Researcher: The target is an acyltransferase from Lactobacillaceae.

Target sequence: MEILHKLFDKIHMLYTYRILKMKYGKSVTFGNNVLWRKSLIVNVANGARVDIGDYCFFNNYCSLNSMEKIMIGHHTLFGENVKIYDHNHVFNKKNEYVVNQGFSTGKVIIGNNCWIGSNTVILKGSRIGNNCVIGAGCVISGEIPDGTIVKRKNNLIFESINFK

Starting minibinder: MDPFVRFSLRFMTKLFEVLKELGRLSPAHERRMREFLAEFGRLAATFDANDEGDYERMLAFAERYERYVMERFGDVPDSKLRRLLE

Here is the predicted structure of the unmutated complex.
Amino acid sequence: MEILHKLFDKIHMLYTYRILKMKYGKSVTFGNNVLWRKSLIVNVANGARVDIGDYCFFNNYCSLNSMEKIMIGHHTLFGENVKIYDHNHVFNKKNEYVVNQGFSTGKVIIGNNCWIGSNTVILKGSRIGNNCVIGAGCVISGEIPDGTIVKRKNNLIFESINFK
Amino acid sequence: MDPFVRFSLRFMTKLFEVLKELGRLSPAHERRMREFLAEFGRLAATFDANDEGDYERMLAFAERYERYVMERFGDVPDSKLRRLLE
């Protein structure tokens, strides 16, 4: 089972790599030995870029969405379904639909040797230092210093099932 | 030959051989696997590495093939599949 999954994943990776190089050329760069599993999505607007350092790994369903710049260092690992955006819709113009208000941008910089947990969203202007661990399900904005563990605080409510 | 096409063809051919040696191919399975290989051959014959549409058609084919293989042979132990890595 796992051997078959790995071989089919390689087919998907080869497809995605070729499409990205045809579509974006030098606006998307991959270091040596960058690997990903299924469904990596990379969107790069005109004039924007995405740069990924050596030995990075992206688990299933990650997306990198650049309207300015996303930069990722070397040896950084991404869990499933990590979403990175360096932009937001502008939405504060009265009497104007959001779709017509354009975007604001801010570079996203992610350092070396990080572990970005599954289901994390990284927002515009974020700067994650080296050697960081980002817990699953975090929404990141702002600066995270080198060597930081970011944890999401859970407020779980436990209730017994009232069987009849 | 495009590396995507070369890898895919090698993988499909090797998988057919391994499953046949393991006795896992019924006559119906063998016929279907040969049909997949023939369809891939037709797609590969006109494949243009610079044509995004050709990549899309090949990926759609690969997804159909993967579904067929995993549904029928996903239970084969990895120990019996190691030759695929050679």
């Amino acid at each position: 089972m796992e051997i078959l999954h790995k071989l089919f994943d390689k087919i998907h990776m080869l497809y995605t790599y070729r499409i990205l190089k045809m579509k974006y050329g030098k606006s998307v760069t991959f270091g040596n030995n960058v690997l990903w599993r299924k469904s990596l999505i990379v969107n790069v607007a005109n004039g924007a870029r995405v740069d990924i350092g050596d030995y990075c790994f992206f688990n299933n369903y990650c997306s990198l969405n650049s309207m300015e710049k996303i930069m990722i260092g070397h040896h950084t690992l991404f869990g499933e379904n990590v979403k990175i955006y360096d932009h937001n819709h502008v939405f504060n113009k009265k009497n104007e639909y959001v779709v017509n208000q354009g975007f604001s941008t801010g570079k996203v910089i992610i350092g070396n040797n990080c572990w970005i947990g599954s289901n994390t969203v990284i927002l515009k202007g974020s700067r994650i230092g080296n050697n960081c661990v980002i817990g699953a399900g975090c929404v990141i904005s702002g600066e995270i210093p080198d060597g930081t563990i970011v944890k999401r605080k859970n407020n779980l409510i436990f209730e017994s099932i009232n069987f009849k | 030959m495009d590396p995507f096409v070369r890898f895919s063809l090698r993988f499909m051919t090797k998988l057919f051989e391994v499953l046949k040696e393991l006795g896992r191919l019924s006559p119906a399975h063998e016929r279907r696997m040969r049909e997949f290989l023939a369809e891939f051959g037709r797609l590969a014959a006109t494949f243009d590495a610079n044509d995004e549409g050709d990549y899309e058609r090949m990926l759609a084919f690969a997804e159909r093939y993967e579904r067929y293989v995993m549904e029928r042979f996903g239970d084969v132990p990895d120990s019996k599949l190691r030759r695929l890595l050679e």

Modeller: All structures and outcomes here are computed predictions, with no experimental check behind them.

Researcher: The first step is F11M, in binder helix 1, where the phenylalanine lies against target L4, L7, F8 and I11. How does methionine fare?

Modeller: The prediction is essentially unchanged, so the starting design remains the template, the best design so far. M11 keeps target L7 and F8, and binder V69 picks up target L4. A flexible hydrophobic side chain seems an adequate substitute.

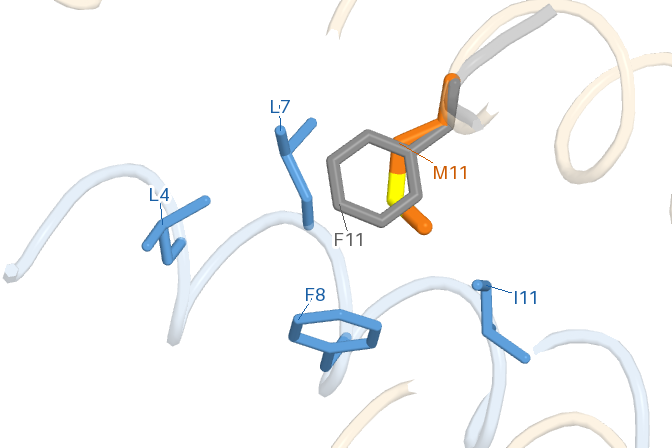
F11M beside target L4, L7, F8 and I11, with the old side chain gray, the new one orange and target residues blue. Only one of the repeated predictions is pictured each time, with dashes for its possible hydrogen bonds; the text goes by what most predictions agree on, which may be fewer bonds.

Researcher: What about V69W, in helix 3? The valine rests on target F8.

Modeller: That brings a large predicted loss, and valine stays. The variant cannot be placed reliably on the target, so its contacts are unknown. Tryptophan is probably too bulky for the space beside target F8.

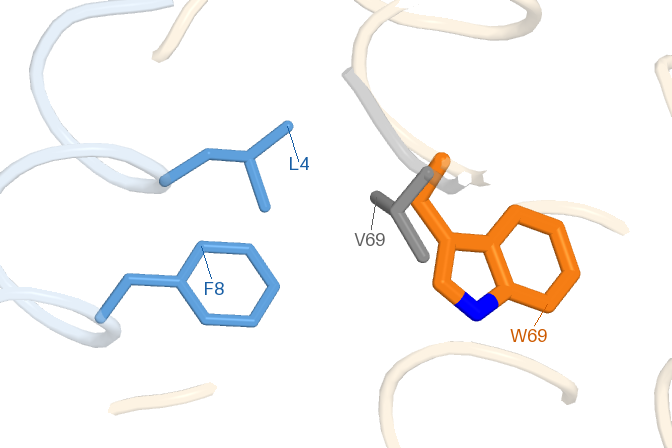
V69W overlaid on the template's pose, with target L4 and F8.

Researcher: L59V shortens a helix 3 side chain that touches target H12 and Y15. What follows?

Modeller: Neither a predicted gain nor a loss, and the template keeps leucine. V59 holds target Y15 but lets go of H12, which suggests that contact is dispensable.

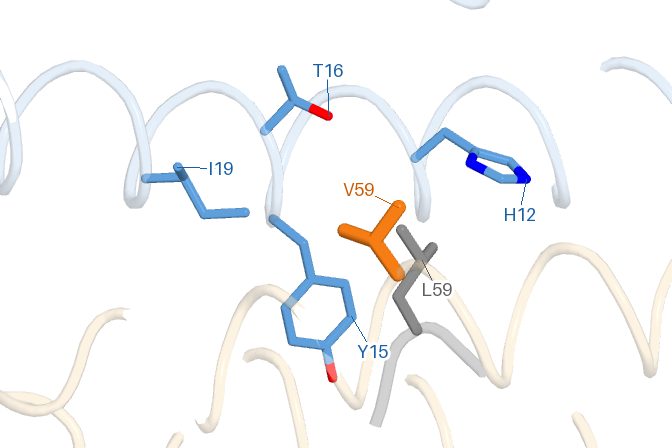
L59V with target H12, Y15, T16 and I19.

Researcher: E66K reverses a charge in helix 3. The glutamate touches target F8, hydrogen-bonds to H12 and forms a salt bridge with K38.

Modeller: It comes out about level and is not carried forward. K66 retains only target F8, and binder E63 loses target H12, while binder F4 gains a backbone hydrogen bond to target Y15. That bond may offset the losses.

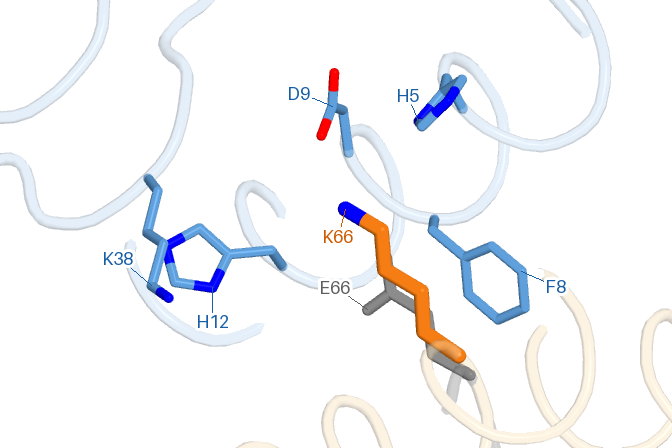
E66K with target H5, F8, D9, H12 and K38.

Researcher: Next is Y55W, also in helix 3. The tyrosine sits against target Y15, R18, I19 and M22, and hydrogen-bonds to R18.

Modeller: This is a predicted gain, and the variant becomes the template. W55 keeps those neighbours without the hydrogen bond. Target I19 now meets binder L59 instead of E52, and binder F11 loses target L4. The broader ring probably covers this largely nonpolar patch better.

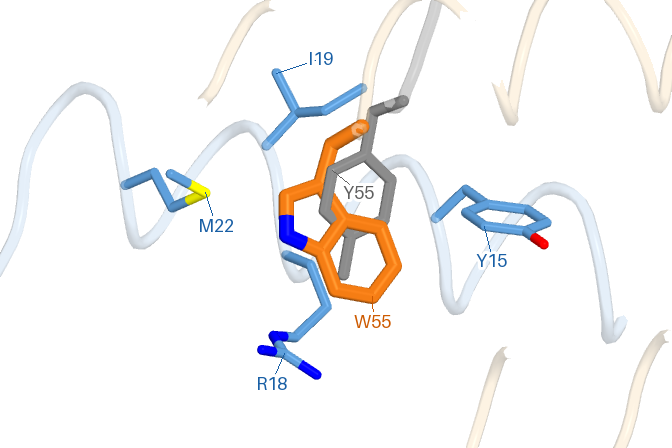
Y55W with target Y15, R18, I19 and M22.

Researcher: And E66K on this template? Here the glutamate touches target F8, lies near the like-charged D9 and pairs with K38.

Modeller: The predicted loss is large, so glutamate stays. K66 again keeps only target F8. Binder S8 also loses its hydrogen bond to target Y15, and binder E52 and E56 lose target K23 and I19, respectively. The salt bridge may matter more with W55 present, since the same mutation is tolerated in the starting design.

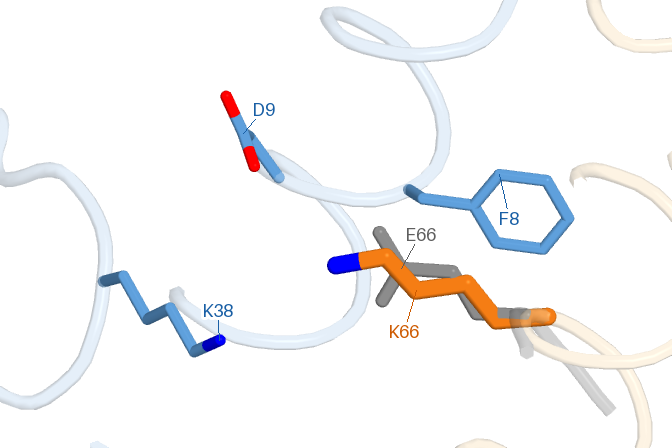
E66K with target F8, D9 and K38.

Researcher: A62D puts an acid in helix 3, where alanine only grazes target I11 and Y15. What happens?

Modeller: Little changes in the prediction, and alanine is retained. D62 reaches target Y15, a contact that perhaps just balances the cost of placing a charge near nonpolar side chains.

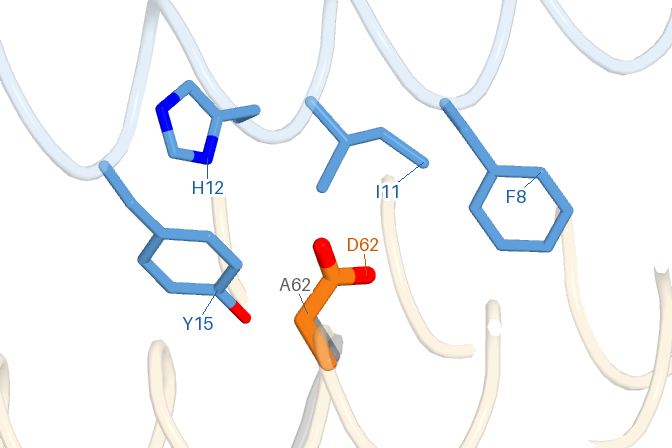
A62D with target F8, I11, H12 and Y15.

Researcher: How about A49Q? This loop alanine in the binder makes only marginal contact with target M22.

Modeller: The variant ranks alongside the template, which stands. Glutamine hardly reaches target M22 either, although binder L84 gains contact with target I3. Position 49 looks too peripheral for extra length to count.

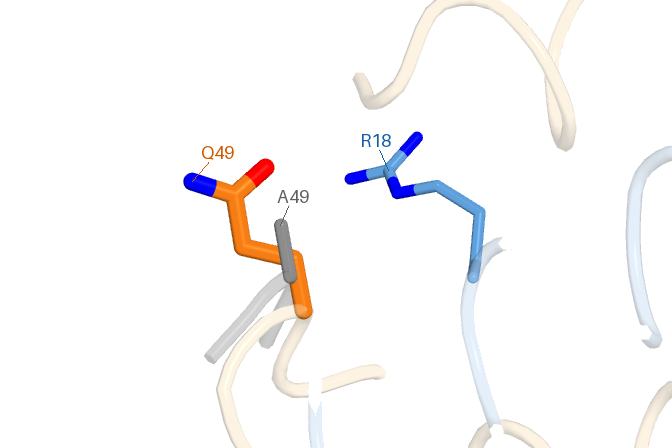
A49Q with target R18.

Researcher: Then A49P, at the same alanine on the fringe of target M22?

Modeller: Again there is no appreciable predicted change, and A49 stays. Proline makes the same faint contact. It restricts the backbone, but this loop apparently accommodates that.

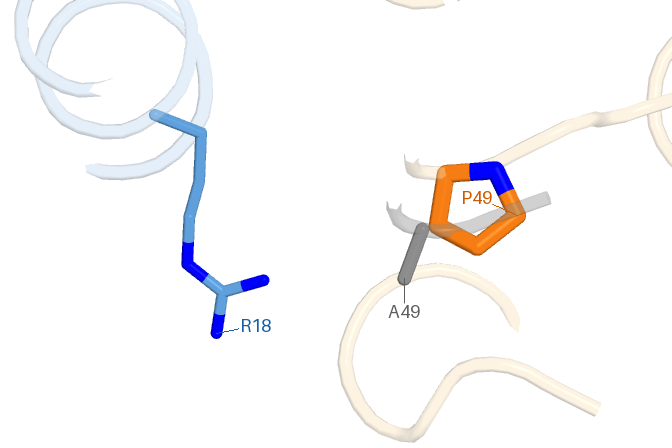
A49P with target R18.

Researcher: M58F replaces a helix 3 methionine that leans on target Y15. How does it do?

Modeller: It gives a predicted loss and is dropped. F58 has no consistent contact with the target, though binder E66 gains a hydrogen bond to target H12. A rigid ring may fit poorly where methionine can bend.

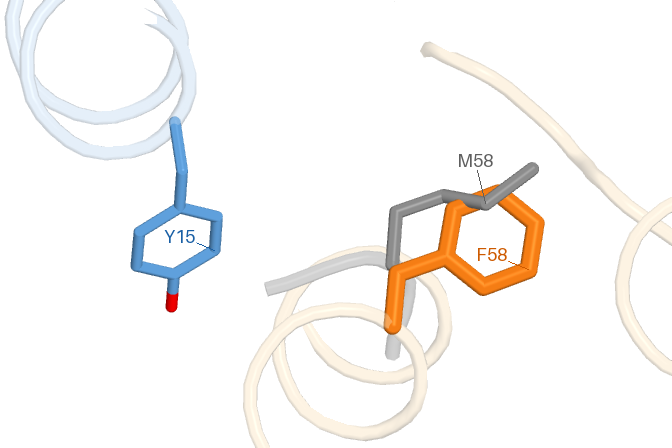
M58F with target Y15.

Researcher: F73V changes a helix 3 phenylalanine that just brushes target L4.

Modeller: The prediction holds steady, and so does the template. Valine is equally marginal against target L4, so the ring probably contributes little to the interface.

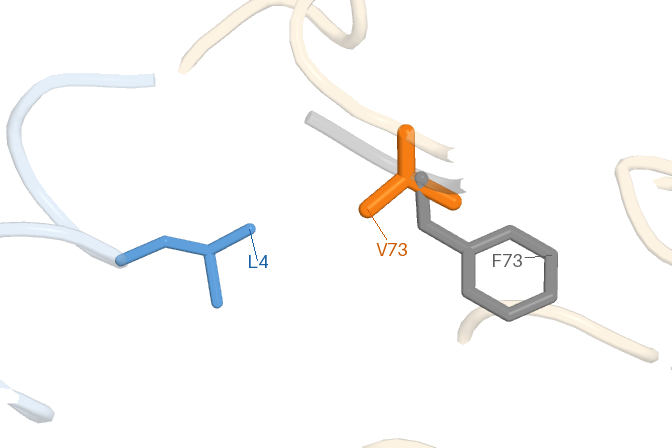
F73V with target L4.

Researcher: Back at the methionine against target Y15, what does M58L do?

Modeller: The result is about even, so methionine remains. L58 preserves the contact with target Y15, while binder F7 and L84 pick up target K10 and I3, respectively. An aliphatic side chain of similar size seems to fit as well.

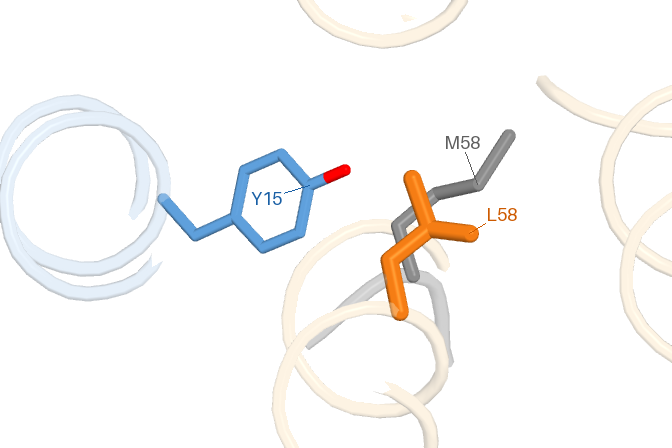
M58L with target Y15.

Researcher: F4D swaps a ring for an acid in helix 1. The phenylalanine contacts target I11, L14 and Y15.

Modeller: A predicted gain results, and F4D joins Y55W in the template. Of those neighbours, D4 keeps only target L14, but it forms a salt bridge with R18. Binder F7, F11 and L84 gain contacts with target K10, L4 and I3, respectively. Pairing with the arginine likely outweighs the lost hydrophobic contact.

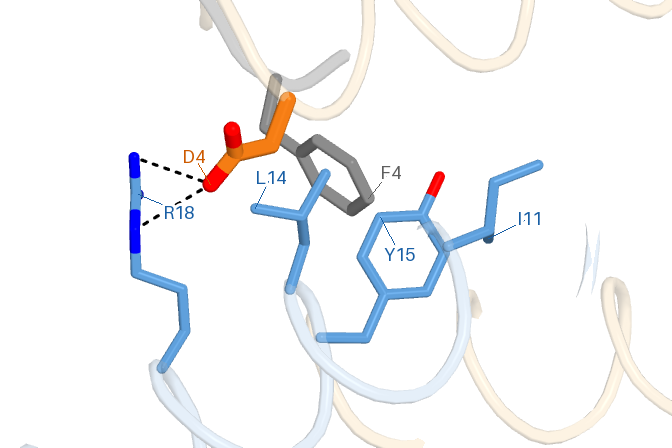
F4D with target I11, L14, Y15 and R18.

Researcher: D78N removes a charge in helix 4. The aspartate touches target E2 and I3 and hydrogen-bonds to their backbone. What is the effect?

Modeller: It is predicted to be neutral, and aspartate stays. N78 keeps those contacts and adds a hydrogen bond to the backbone of target M1. At the start of this target helix, hydrogen bonding seems to matter more than charge.

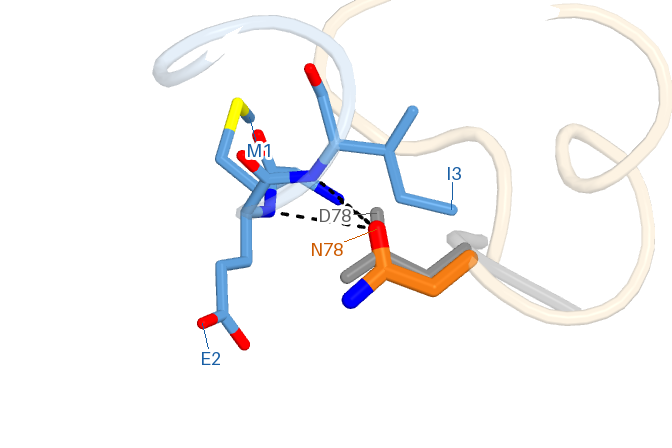
D78N with target M1, E2 and I3.

Researcher: What about E66I? The glutamate still lies on target F8, near D9, and is salt-bridged to K38.

Modeller: The mutation is rejected, with a large predicted loss. I66 touches only target F8. Binder E63 gains a hydrogen bond to target H12, and binder F11 loses target L4. Both replacements made with W55 present give up target K38, which suggests that this salt bridge matters in that setting.

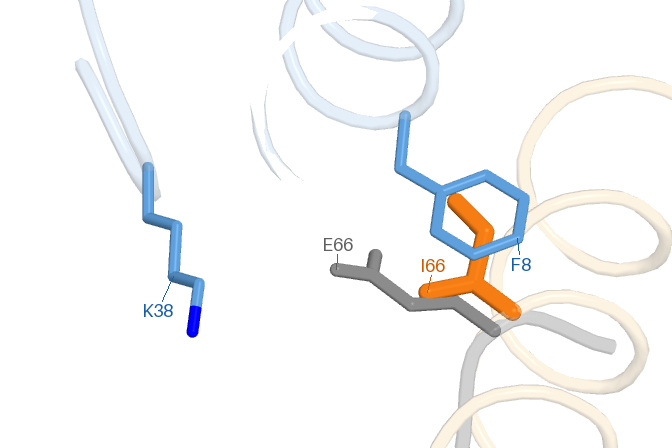
E66I with target F8 and K38.

Researcher: And M58Y, at the methionine resting on target Y15?

Modeller: Tyrosine produces a predicted loss, leaving the template as it is. Y58 still touches target Y15, so the contacts alone do not explain this. Taken with phenylalanine and leucine, it suggests that aromatic bulk suits the site poorly.

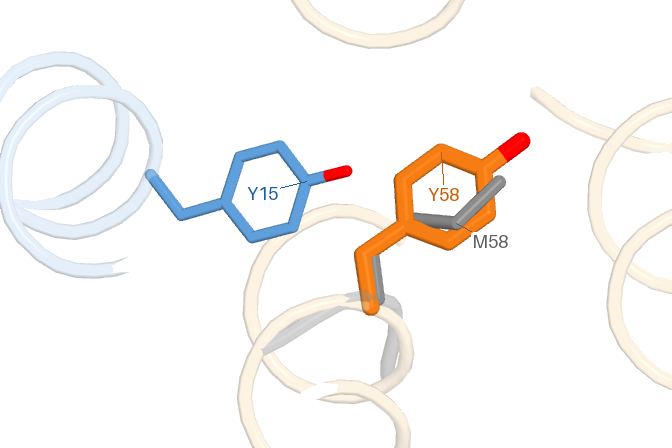
M58Y with target Y15.

Researcher: Which design is best overall?

Modeller: F4D/Y55W, which shows a large predicted gain over the start and has a confidently modelled interface.

Final sequence: MDPDVRFSLRFMTKLFEVLKELGRLSPAHERRMREFLAEFGRLAATFDANDEGDWERMLAFAERYERYVMERFGDVPDSKLRRLLE

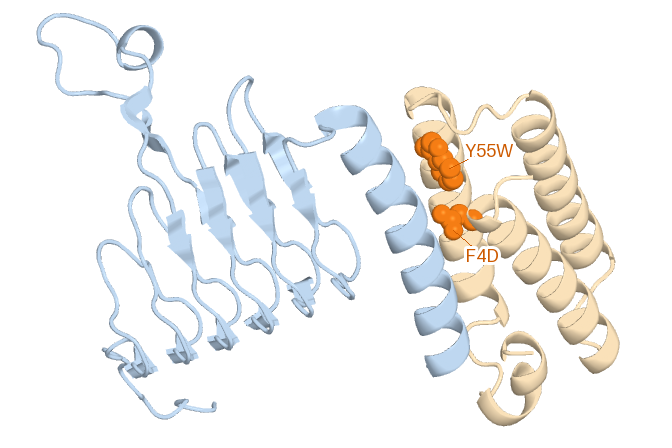
The final complex, with the target pale blue, the binder pale orange and the F4D/Y55W side chains as orange spheres.

Researcher: So what does this target want from a binder?

Modeller: The predictions favor hydrophobic cover along its helical face. Binder F7, F11, L15, Y65, V69, M70, L81, L84 and L85 together cover target I3, L4, L7, F8 and I11. Farther along, tryptophan is favored over tyrosine at binder position 55, against target Y15, R18, I19 and M22, with aliphatic side chains at binder 58 and 59 meeting target Y15.

They also favor polar partners around that face: acids at binder 2 and 4 for target R18, glutamate at binder 66 for target K38, and aspartate or asparagine at binder 78 for the backbone of target E2 and I3. Binder positions 49, 62 and 73 tolerate the mutations tried, without predicted gain. The changes to avoid, according to the predictions, are tryptophan at binder 69, phenylalanine or tyrosine at 58, and lysine or isoleucine at 66 once W55 is in place.